The binder covered a largely helical patch on a RidA family protein from Nocardioides, where two helices formed a floor of small nonpolar side chains with charged residues around the rim. Every structure and binding effect described here was computed, not observed.

Target sequence: MEKKAFGPASPAPYSGGVISGDLVFVSGQVGKDPESGETAESVADQTAAALENLKAVLADAGLDLGDVVKTTVFLTDVTTIDEMNAVYRAAFPEPLPCRSTIGVAGLPAPEFKVEIEAVARARS

Starting minibinder, 67 residues: DEIRERLEREAERIAREYGFVIVEARHENEGGVQALLVFAVDPDGNRYQVAVIYKDGKIRYYRFRLN

Predicted structure:
Amino acid sequence: MEKKAFGPASPAPYSGGVISGDLVFVSGQVGKDPESGETAESVADQTAAALENLKAVLADAGLDLGDVVKTTVFLTDVTTIDEMNAVYRAAFPEPLPCRSTIGVAGLPAPEFKVEIEAVARARS
Amino acid sequence: DEIRERLEREAERIAREYGFVIVEARHENEGGVQALLVFAVDPDGNRYQVAVIYKDGKIRYYRFRLN
């Protein structure tokens, strides 16, 4: 079974997404606006941006957030989980993906407060 | 209460701005973060979910298209 990369072109040493059989893996998305390059201050704004970025990568594979089966949410401050949840719950239709939520010491740049990665199921 | 009413008014304003019909709205309390989860449709039949969130005296909203 051949894996296939997709997603936005980047000089970074990883793919935006990879399709392998029935599963689709999407690299962690931070709360950075890809057009402006700006990152908002709040966890809520960054959560929304991260979820929109995730949605955009999935769209390149013909998928949407309803195809996501697993997320992992990284927070630089795990005590902000309630603020993140308030936004997160609106992004997904039922049934919701399963999830891990993890407090981390940091993300790739100091302004990033939220990163979200996902696994989706490919449509046959 | 006052915050719940503010969230409802903001949801109605958002609906007018985007031309949505609100199908359902649920008040949520995520550990003291007060929010209204709004389920809506536009005239084209697109479905949306909107989080209307009160935090630090401000109301923000986040709109997600489901289809």
């Amino acid at each position: 079974m051949e894996k296939k990369a997709f997603g936005p072109a980047s000089p970074a040493p990883y793919s935006g997404g990879v399709i392998s059989g029935d599963l689709v893996f999407v690299s962690g998305q931070v709360g950075k606006d890809p057009e402006s390059g700006e990152t908002a201050e709040s966890v809520a704004d960054q959560t929304a941006a991260a979820l929109e970025n995730l949605k955009a990568v999935l769209a390149d594979a013909g998928l949407d957030l309803g195809d996501v089966v697993k997320t992992t949410v990284f927070l630089t401050d795990v005590t902000t989980i309630d603020e993140m949840n308030a936004v997160y719950r609106a992004a997904f239709p039922e049934p919701l993906p399963c999830r891990s939520t993890i407090g981390v010491a940091g993300l790739p740049a100091p302004e990033f407060k939220v990163e979200i990665e996902a696994v989706a199921r490919a449509r046959s | 209460d006052e915050i719940r009413e503010r969230l409802e008014r903001e949801a109605e304003r958002i609906a007018r701005e985007y031309g949505f019909v609100i199908v359902e709205a649920r008040h949520e309390n995520e550990g003291g973060v007060q929010a209204l989860l709004v389920f809506a449709v536009d005239p084209d039949g697109n479905r949306y979910q909107v989080a209307v969130i009160y935090k630090d005296g401000k109301i923000r909203y986040y709109r997600f298209r489901l289809n």

The binder laid four strands across this patch. Its Tyr62 and Phe64 spanned the two helices, while the other strands lay mainly along the target's helix from Asp82 to Ala91. Each trial changed binder residues in the template, the best design up to that point.

## Trial 1: positions 33, 35 and 53

The changes were Val33 to Ala, Ala35 to Val and Ile53 to Thr. Val33 had rested on target Asp82 and Ile53 on Ala86 and Val87, while Ala35 had no steady partner. Taken together, they were predicted to disfavor binding. Val35 reached target Ala86, but Ala33 lost contact and Thr53 only grazed Ala86, so the design probably gave up more packing than it gained.

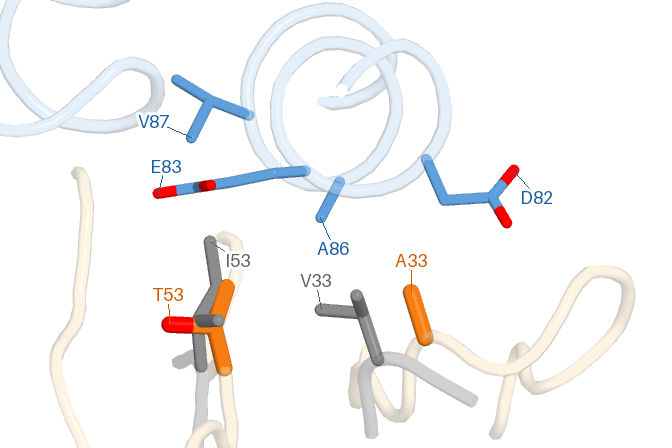
Ile53 to Thr and Val33 to Ala, with old side chains gray, new ones orange, and target Asp82, Glu83, Ala86 and Val87 blue. In every panel, a dashed line is a polar contact in that particular model; some don't hold up in repeat predictions, and the text doesn't count them.

## Trial 2: the third strand

Ile53, over target Ala86 and Val87, went to Phe, and binder Lys55, paired with target Glu83, went to Arg. The model returned greatly impaired binding. Arg55 kept the salt bridge and Phe53 added target Ala44, so lost contacts did not explain it. The ring may have been too bulky for the sheet to sit comfortably.

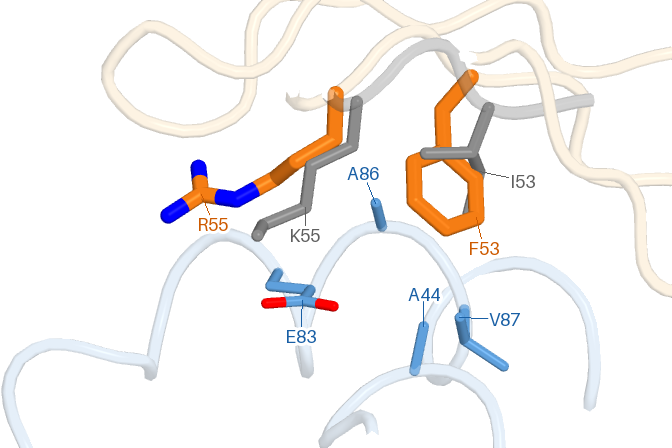
Ile53 to Phe and Lys55 to Arg, with target Ala44, Glu83, Ala86 and Val87.

## Trial 3: positions 51, 64 and 65

This trial combined Ala51 to Ile, Phe64 to Tyr and Arg65 to Gly. Ala51 had skimmed the floor, Phe64 had nestled among target Ala48, Leu51, Glu52, Val87, Ala90 and Ala91, and the Arg65 backbone had hydrogen-bonded to target Lys55. With these changes, predicted affinity fell sharply. No reliable pose emerged; crowding, a buried hydroxyl and a strand loosened by glycine were all possible causes.

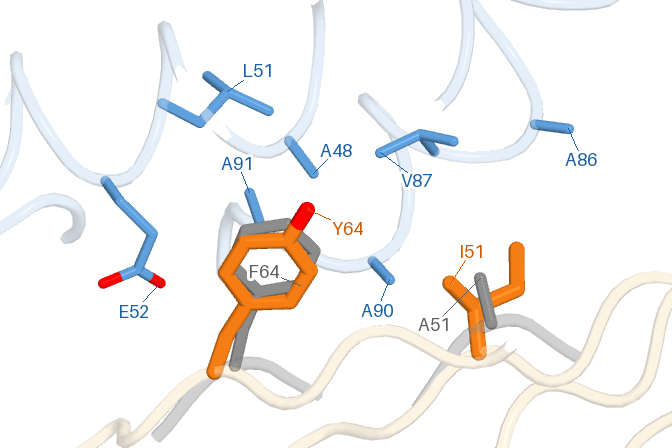
Phe64 to Tyr and Ala51 to Ile, with target residues including Leu51, Ala86, Val87 and Ala90.

## Trial 4: positions 31, 37 and 66

Gly31 became Asn, Leu37 became Ile and Leu66 became Glu. On the target, Gly31 had brushed Asp82, Leu37 had covered Arg89 and Ala90, and Leu66 had met Pro93. As a set, the changes appeared in the model to disfavor binding strongly. Asn31 hydrogen-bonded to target Asp82, but Ile37 lost Ala90 and Glu66 left Pro93. Binder Gln49 also lost its hydrogen bond to target Ala90, suggesting that this end of the interface had loosened.

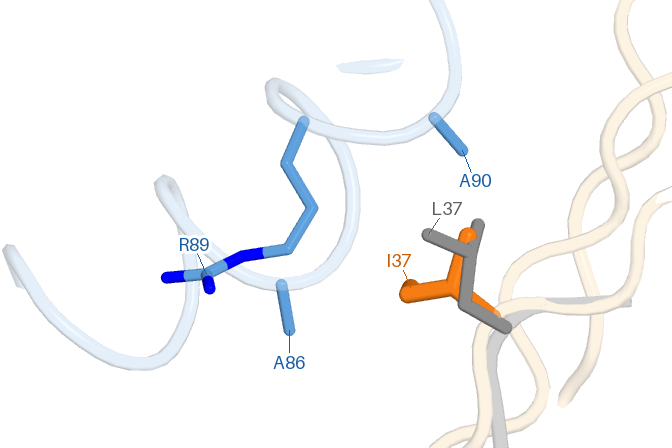
Leu37 to Ile, with target Ala86, Arg89 and Ala90.

## Trial 5: positions 33, 37 and 63

Val33, on target Asp82, went to Tyr; Leu37, on target Arg89 and Ala90, to Gln; and Arg63, grazing target Glu52, to Met. Modelled binding was severely impaired. Tyr33 lay on target Glu83 and Gln37 hydrogen-bonded to the backbone of target Ala86. Position 37 again lost Ala90, and binder Gln49 its hydrogen bond there, losses that the new polar contacts apparently could not repay.

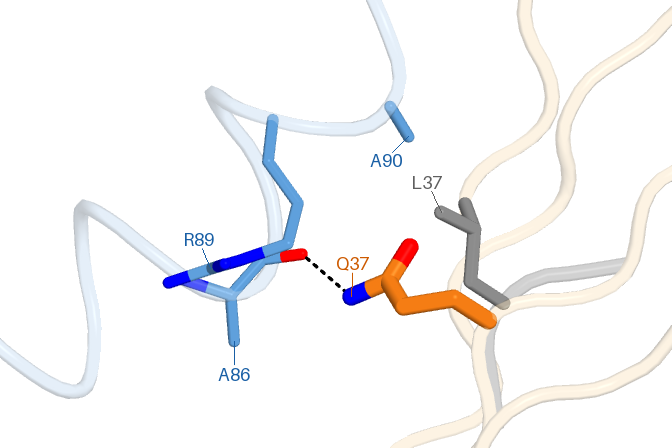
Leu37 to Gln, with target Ala86, Arg89 and Ala90.

## Trial 6: positions 28 and 66

Glu28, which lay against target Arg89, became Gly, and Leu66, against target Pro93, became Phe. With this pair, predicted affinity stayed about where it was, and the template was kept. Gly28 made no steady contact, while Phe66 spread over target Ala91, Phe92 and Pro93. Either a loss and a gain cancelled, or neither mattered much.

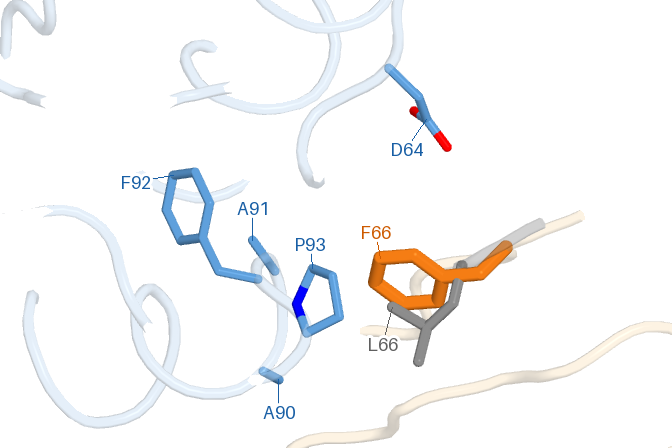
Leu66 to Phe, with target Asp64, Ala90, Ala91, Phe92 and Pro93.

## Trial 7: the fourth strand

Phe64, seated between the helices, and Arg65, whose backbone bonded to target Lys55, both became Met. Together, the changes were predicted to disfavor binding heavily. The binder could not be placed with confidence. Since a backbone hydrogen bond needs no particular side chain, loss of the rigid ring seemed the likelier cause, though it was not tested alone.

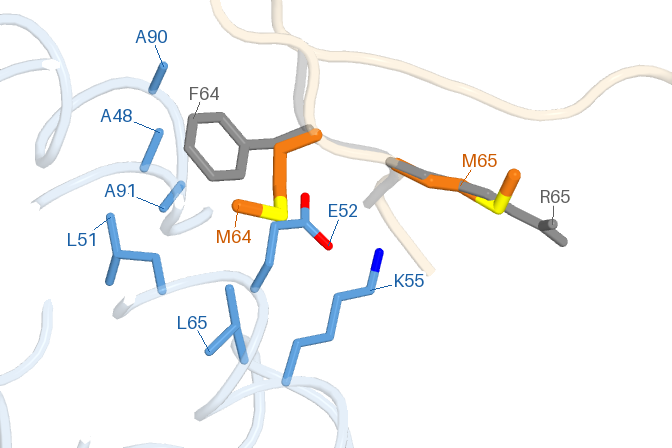
Phe64 to Met and Arg65 to Met, with target residues including Ala48, Leu51, Lys55 and Ala91.

## Trial 8: positions 37 and 49

Leu37 went to His and Gln49 to Phe. Both had touched target Ala90, with Leu37 also meeting Arg89 and Gln49 bonding to the Ala90 backbone. The model gave greatly impaired binding and no trustworthy pose. Phe cannot make that hydrogen bond and His is more polar than Leu, so either could have contributed.

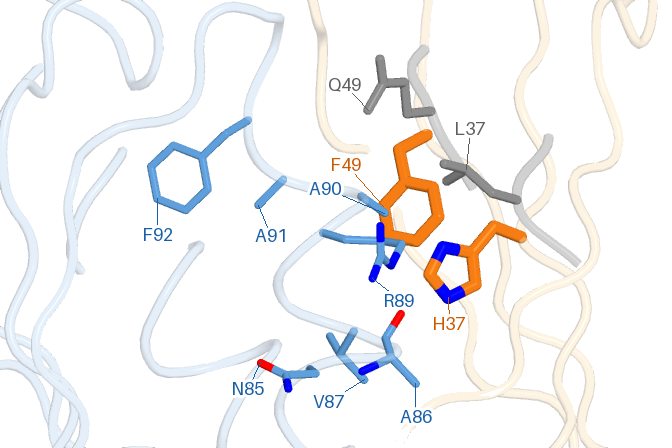
Gln49 to Phe and Leu37 to His, laid onto the template's pose near target Ala86, Arg89, Ala90 and Phe92.

## Trial 9: positions 53 and 65

Ile53, on target Ala86 and Val87, became Trp, and Arg65, backbone-bonded to target Lys55, became Gln. With these changes, computed affinity dropped steeply. The pose was uncertain, but the result fitted the earlier suspicion that position 53 had little room for a ring.

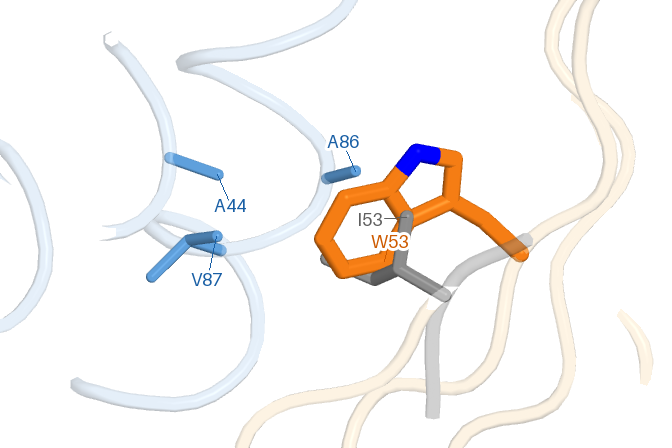
Ile53 to Trp, with target Ala44, Ala86 and Val87.

## Trial 10: positions 19, 28 and 53

The changes were Gly19 to Arg, Glu28 to Phe and Ile53 to Val. Gly19 sat in a loop without steady target contact, Glu28 on target Arg89, and Ile53 on target Ala86 and Val87. Taken together, they were predicted to favor binding, and all three entered the template.

Arg19 found no partner, Phe28 lay against target Arg89, and Val53 kept only Ala86. Binder Val33 gained target Glu83, while binder Glu30 left target Asn85 and Ala86. An aromatic face suits arginine, and the shorter, still nonpolar Val may have let the sheet settle, but the credit could not be divided.

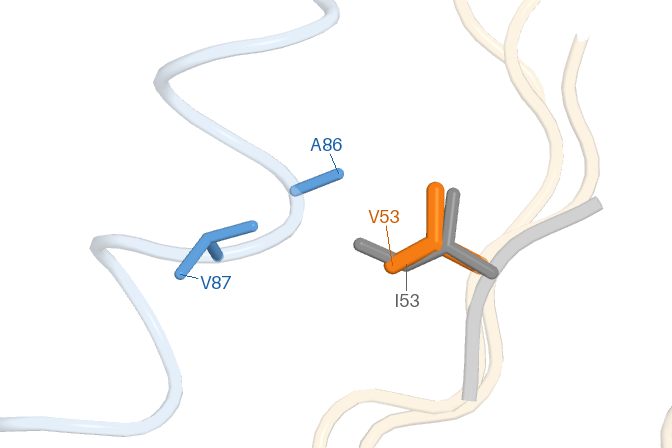
Ile53 to Val, with target Ala86 and Val87.

## Trial 11: positions 30, 53 and 66

Glu30 became Arg, Val53 returned to Ile and Leu66 became Trp. Glu30 had paired with target Arg89 while close to the like-charged Asp82; Val53 had touched target Ala86, and Leu66 Pro93. Modelled binding was impaired. Arg30 now paired with target Asp82, Ile53 regained Val87 and Trp66 added Phe92. However, the bridge to Arg89 disappeared, as did one the template made between binder Arg26 and target Glu94, perhaps outweighing those gains.

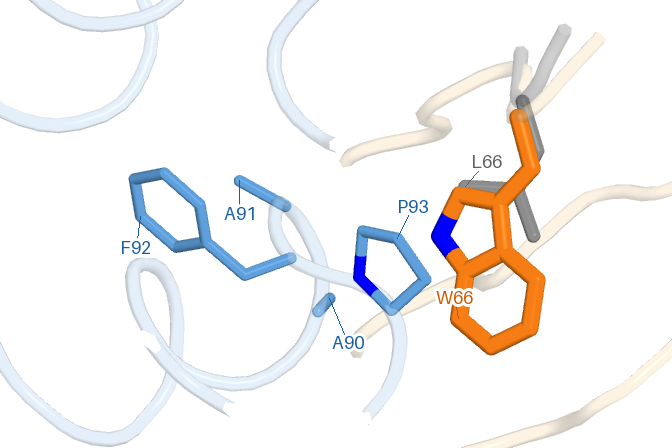
Leu66 to Trp, with target Ala90, Ala91, Phe92 and Pro93.

## Trial 12: positions 37, 46 and 55

Leu37 went to Arg, Asn46 to Thr and binder Lys55 to Ser. Leu37 had covered target Arg89 and Ala90, Lys55 had paired with target Glu83, and Asn46 had no regular contact. With these changes, predicted affinity fell sharply. No dependable pose remained, plausibly because a positive charge had been put beside target Arg89 and a salt bridge removed.

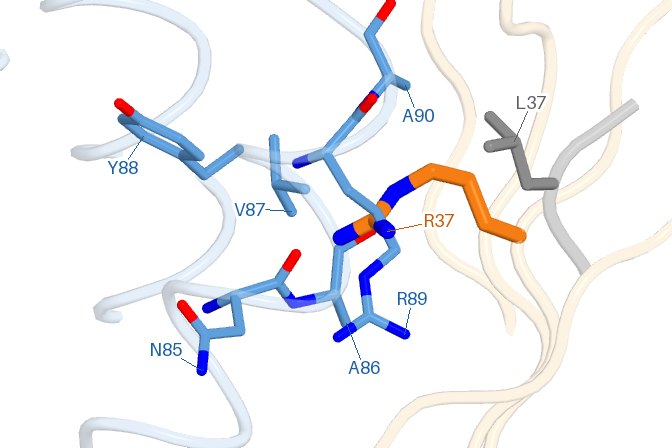
Leu37 to Arg, laid onto the template's pose beside target Asn85 through Ala90.

## Trial 13: positions 26 and 62

Arg26, salt-bridged to target Glu94, became His. Tyr62, which lay on target Ala44, Asp45, Ala48 and Val87 and hydrogen-bonded to Asp45, became Phe. As a pair, the changes were predicted to disfavor binding. Phe62 kept the packing without the hydrogen bond, and His26 lost contact, so one or both polar links probably mattered.

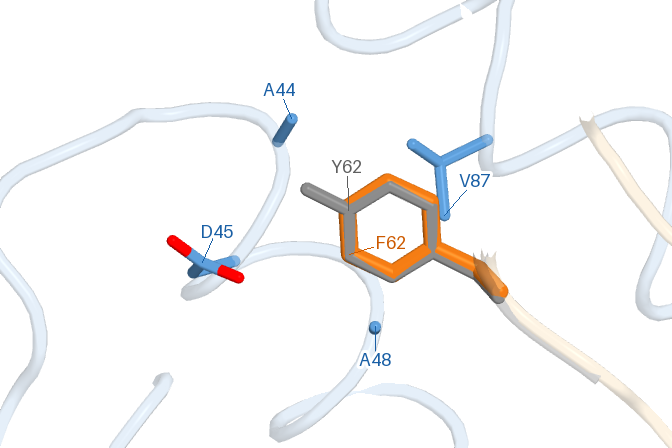
Tyr62 to Phe, with target Ala44, Asp45, Ala48 and Val87.

## Trial 14: positions 28 and 67

Phe28, against target Arg89, went to Tyr, and the terminal Asn67, just brushing target Asp64, went to Ser. The model showed essentially unaltered binding, so the template stood. Tyr28 still met Arg89 and Ser67 had no steady partner, suggesting that neither the added hydroxyl nor the terminal side chain counted for much.

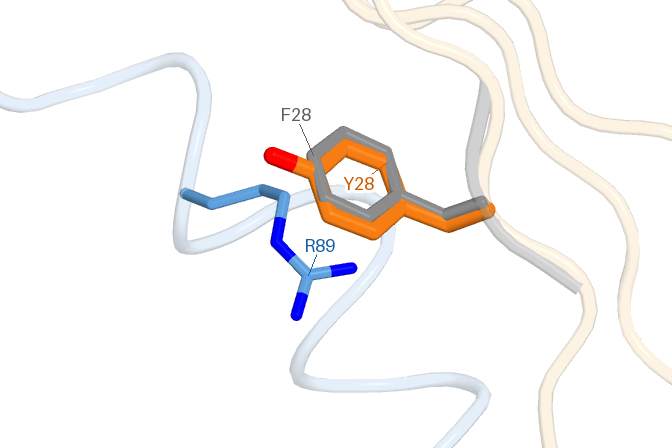
Phe28 to Tyr, with target Arg89.

## Trial 15: positions 31 and 63

Gly31 became Ala and Arg63 became Glu; they had only grazed target Asp82 and Glu52, respectively. With these changes, predicted affinity fell. Both contacts remained faint and offered no explanation. Glu63 may have been repelled by target Glu52, or the binder's loop may have preferred glycine's flexibility.

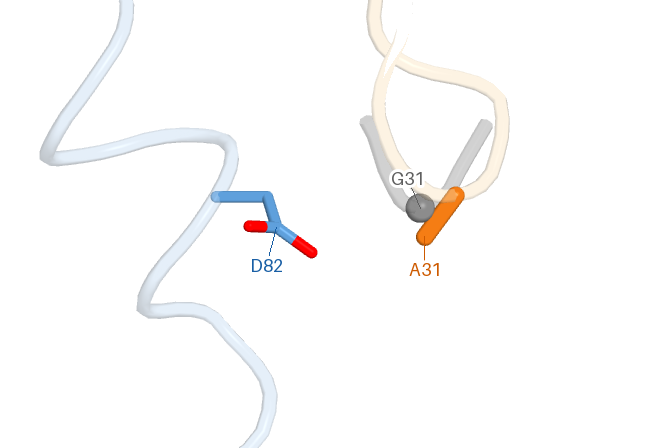
Gly31 to Ala, with target Asp82.

## Trial 16: positions 35 and 49

Ala35, lightly touching target Ala86, became Ser. Gln49, which in this template bonded to the backbone of target Ala90 and Phe92, became Asn. Together, the changes were predicted to favor binding, and both were carried forward. Ser35 brushed target Ala86 and Arg89, while Asn49 kept the packing and hydrogen bond at Ala90 but not the bond to Phe92. These contacts did not explain the gain, although a shorter amide may cost less to hold still.

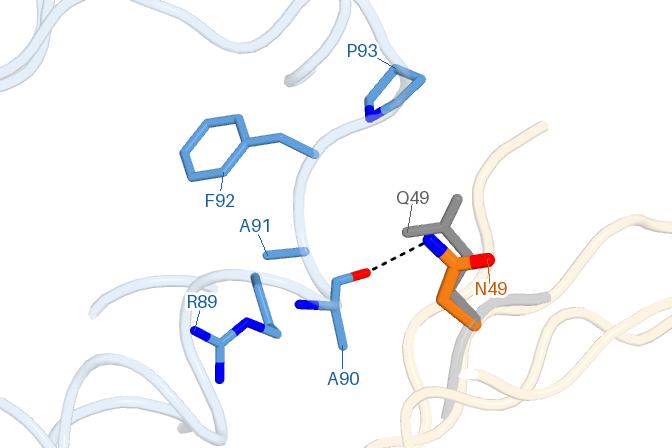
Gln49 to Asn, with target Arg89 through Pro93.

## Trial 17: positions 37 and 64

Leu37, over target Arg89 and Ala90, went to Gln, and Phe64, between the helices, went to Tyr. Modelled binding was severely impaired. Gln37 bonded to the backbone of target Arg89 but left Ala90, and Tyr64 retained only target Ala90 and Ala91. Binder Arg65 lost its bond to target Lys55, though binder Arg60 gained a salt bridge to target Asp45. The hydroxyl probably fitted poorly in the nonpolar seat and displaced the strand.

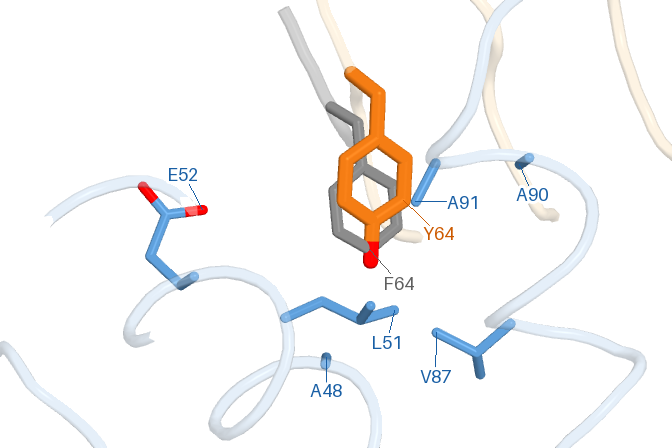
Phe64 to Tyr, with target Ala48, Leu51, Glu52, Val87, Ala90 and Ala91.

## The final design and what the target wants

The best design came from trial 16 and was predicted to bind far better than the start. It carried Gly19 to Arg, Glu28 to Phe, Ala35 to Ser, Gln49 to Asn and Ile53 to Val.

Final sequence: DEIRERLEREAERIAREYRFVIVEARHFNEGGVQSLLVFAVDPDGNRYNVAVVYKDGKIRYYRFRLN

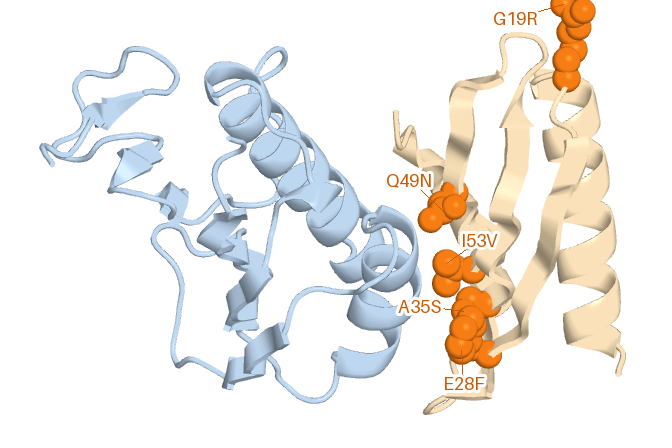
The final complex, with the target pale blue, the binder pale orange, and side chains that differ from the start as orange spheres.

Because changes always came in groups, the preference at each position remained an inference. The predictions favored a closely fitted nonpolar center on the binder: Phe64 between the helices, Leu37 over target Arg89 and Ala90, and a small hydrophobic residue such as Val53 over target Ala86. Around it they favored Tyr62 bonding to target Asp45, a short amide at 49 bonding to the backbone of target Ala90, and the Arg65 backbone meeting target Lys55. At the rim, binder Arg26, Glu30 and Lys55 paired with target Glu94, Arg89 and Glu83, respectively. A small residue suited position 35, and either Phe or Tyr served at 28.

The predictions argued against large rings at binder position 53, Tyr or Met at 64, and polar, charged or even β-branched replacements for Leu37. Extra contacts alone were a poor guide, as several designs gained them and were still predicted to bind less well.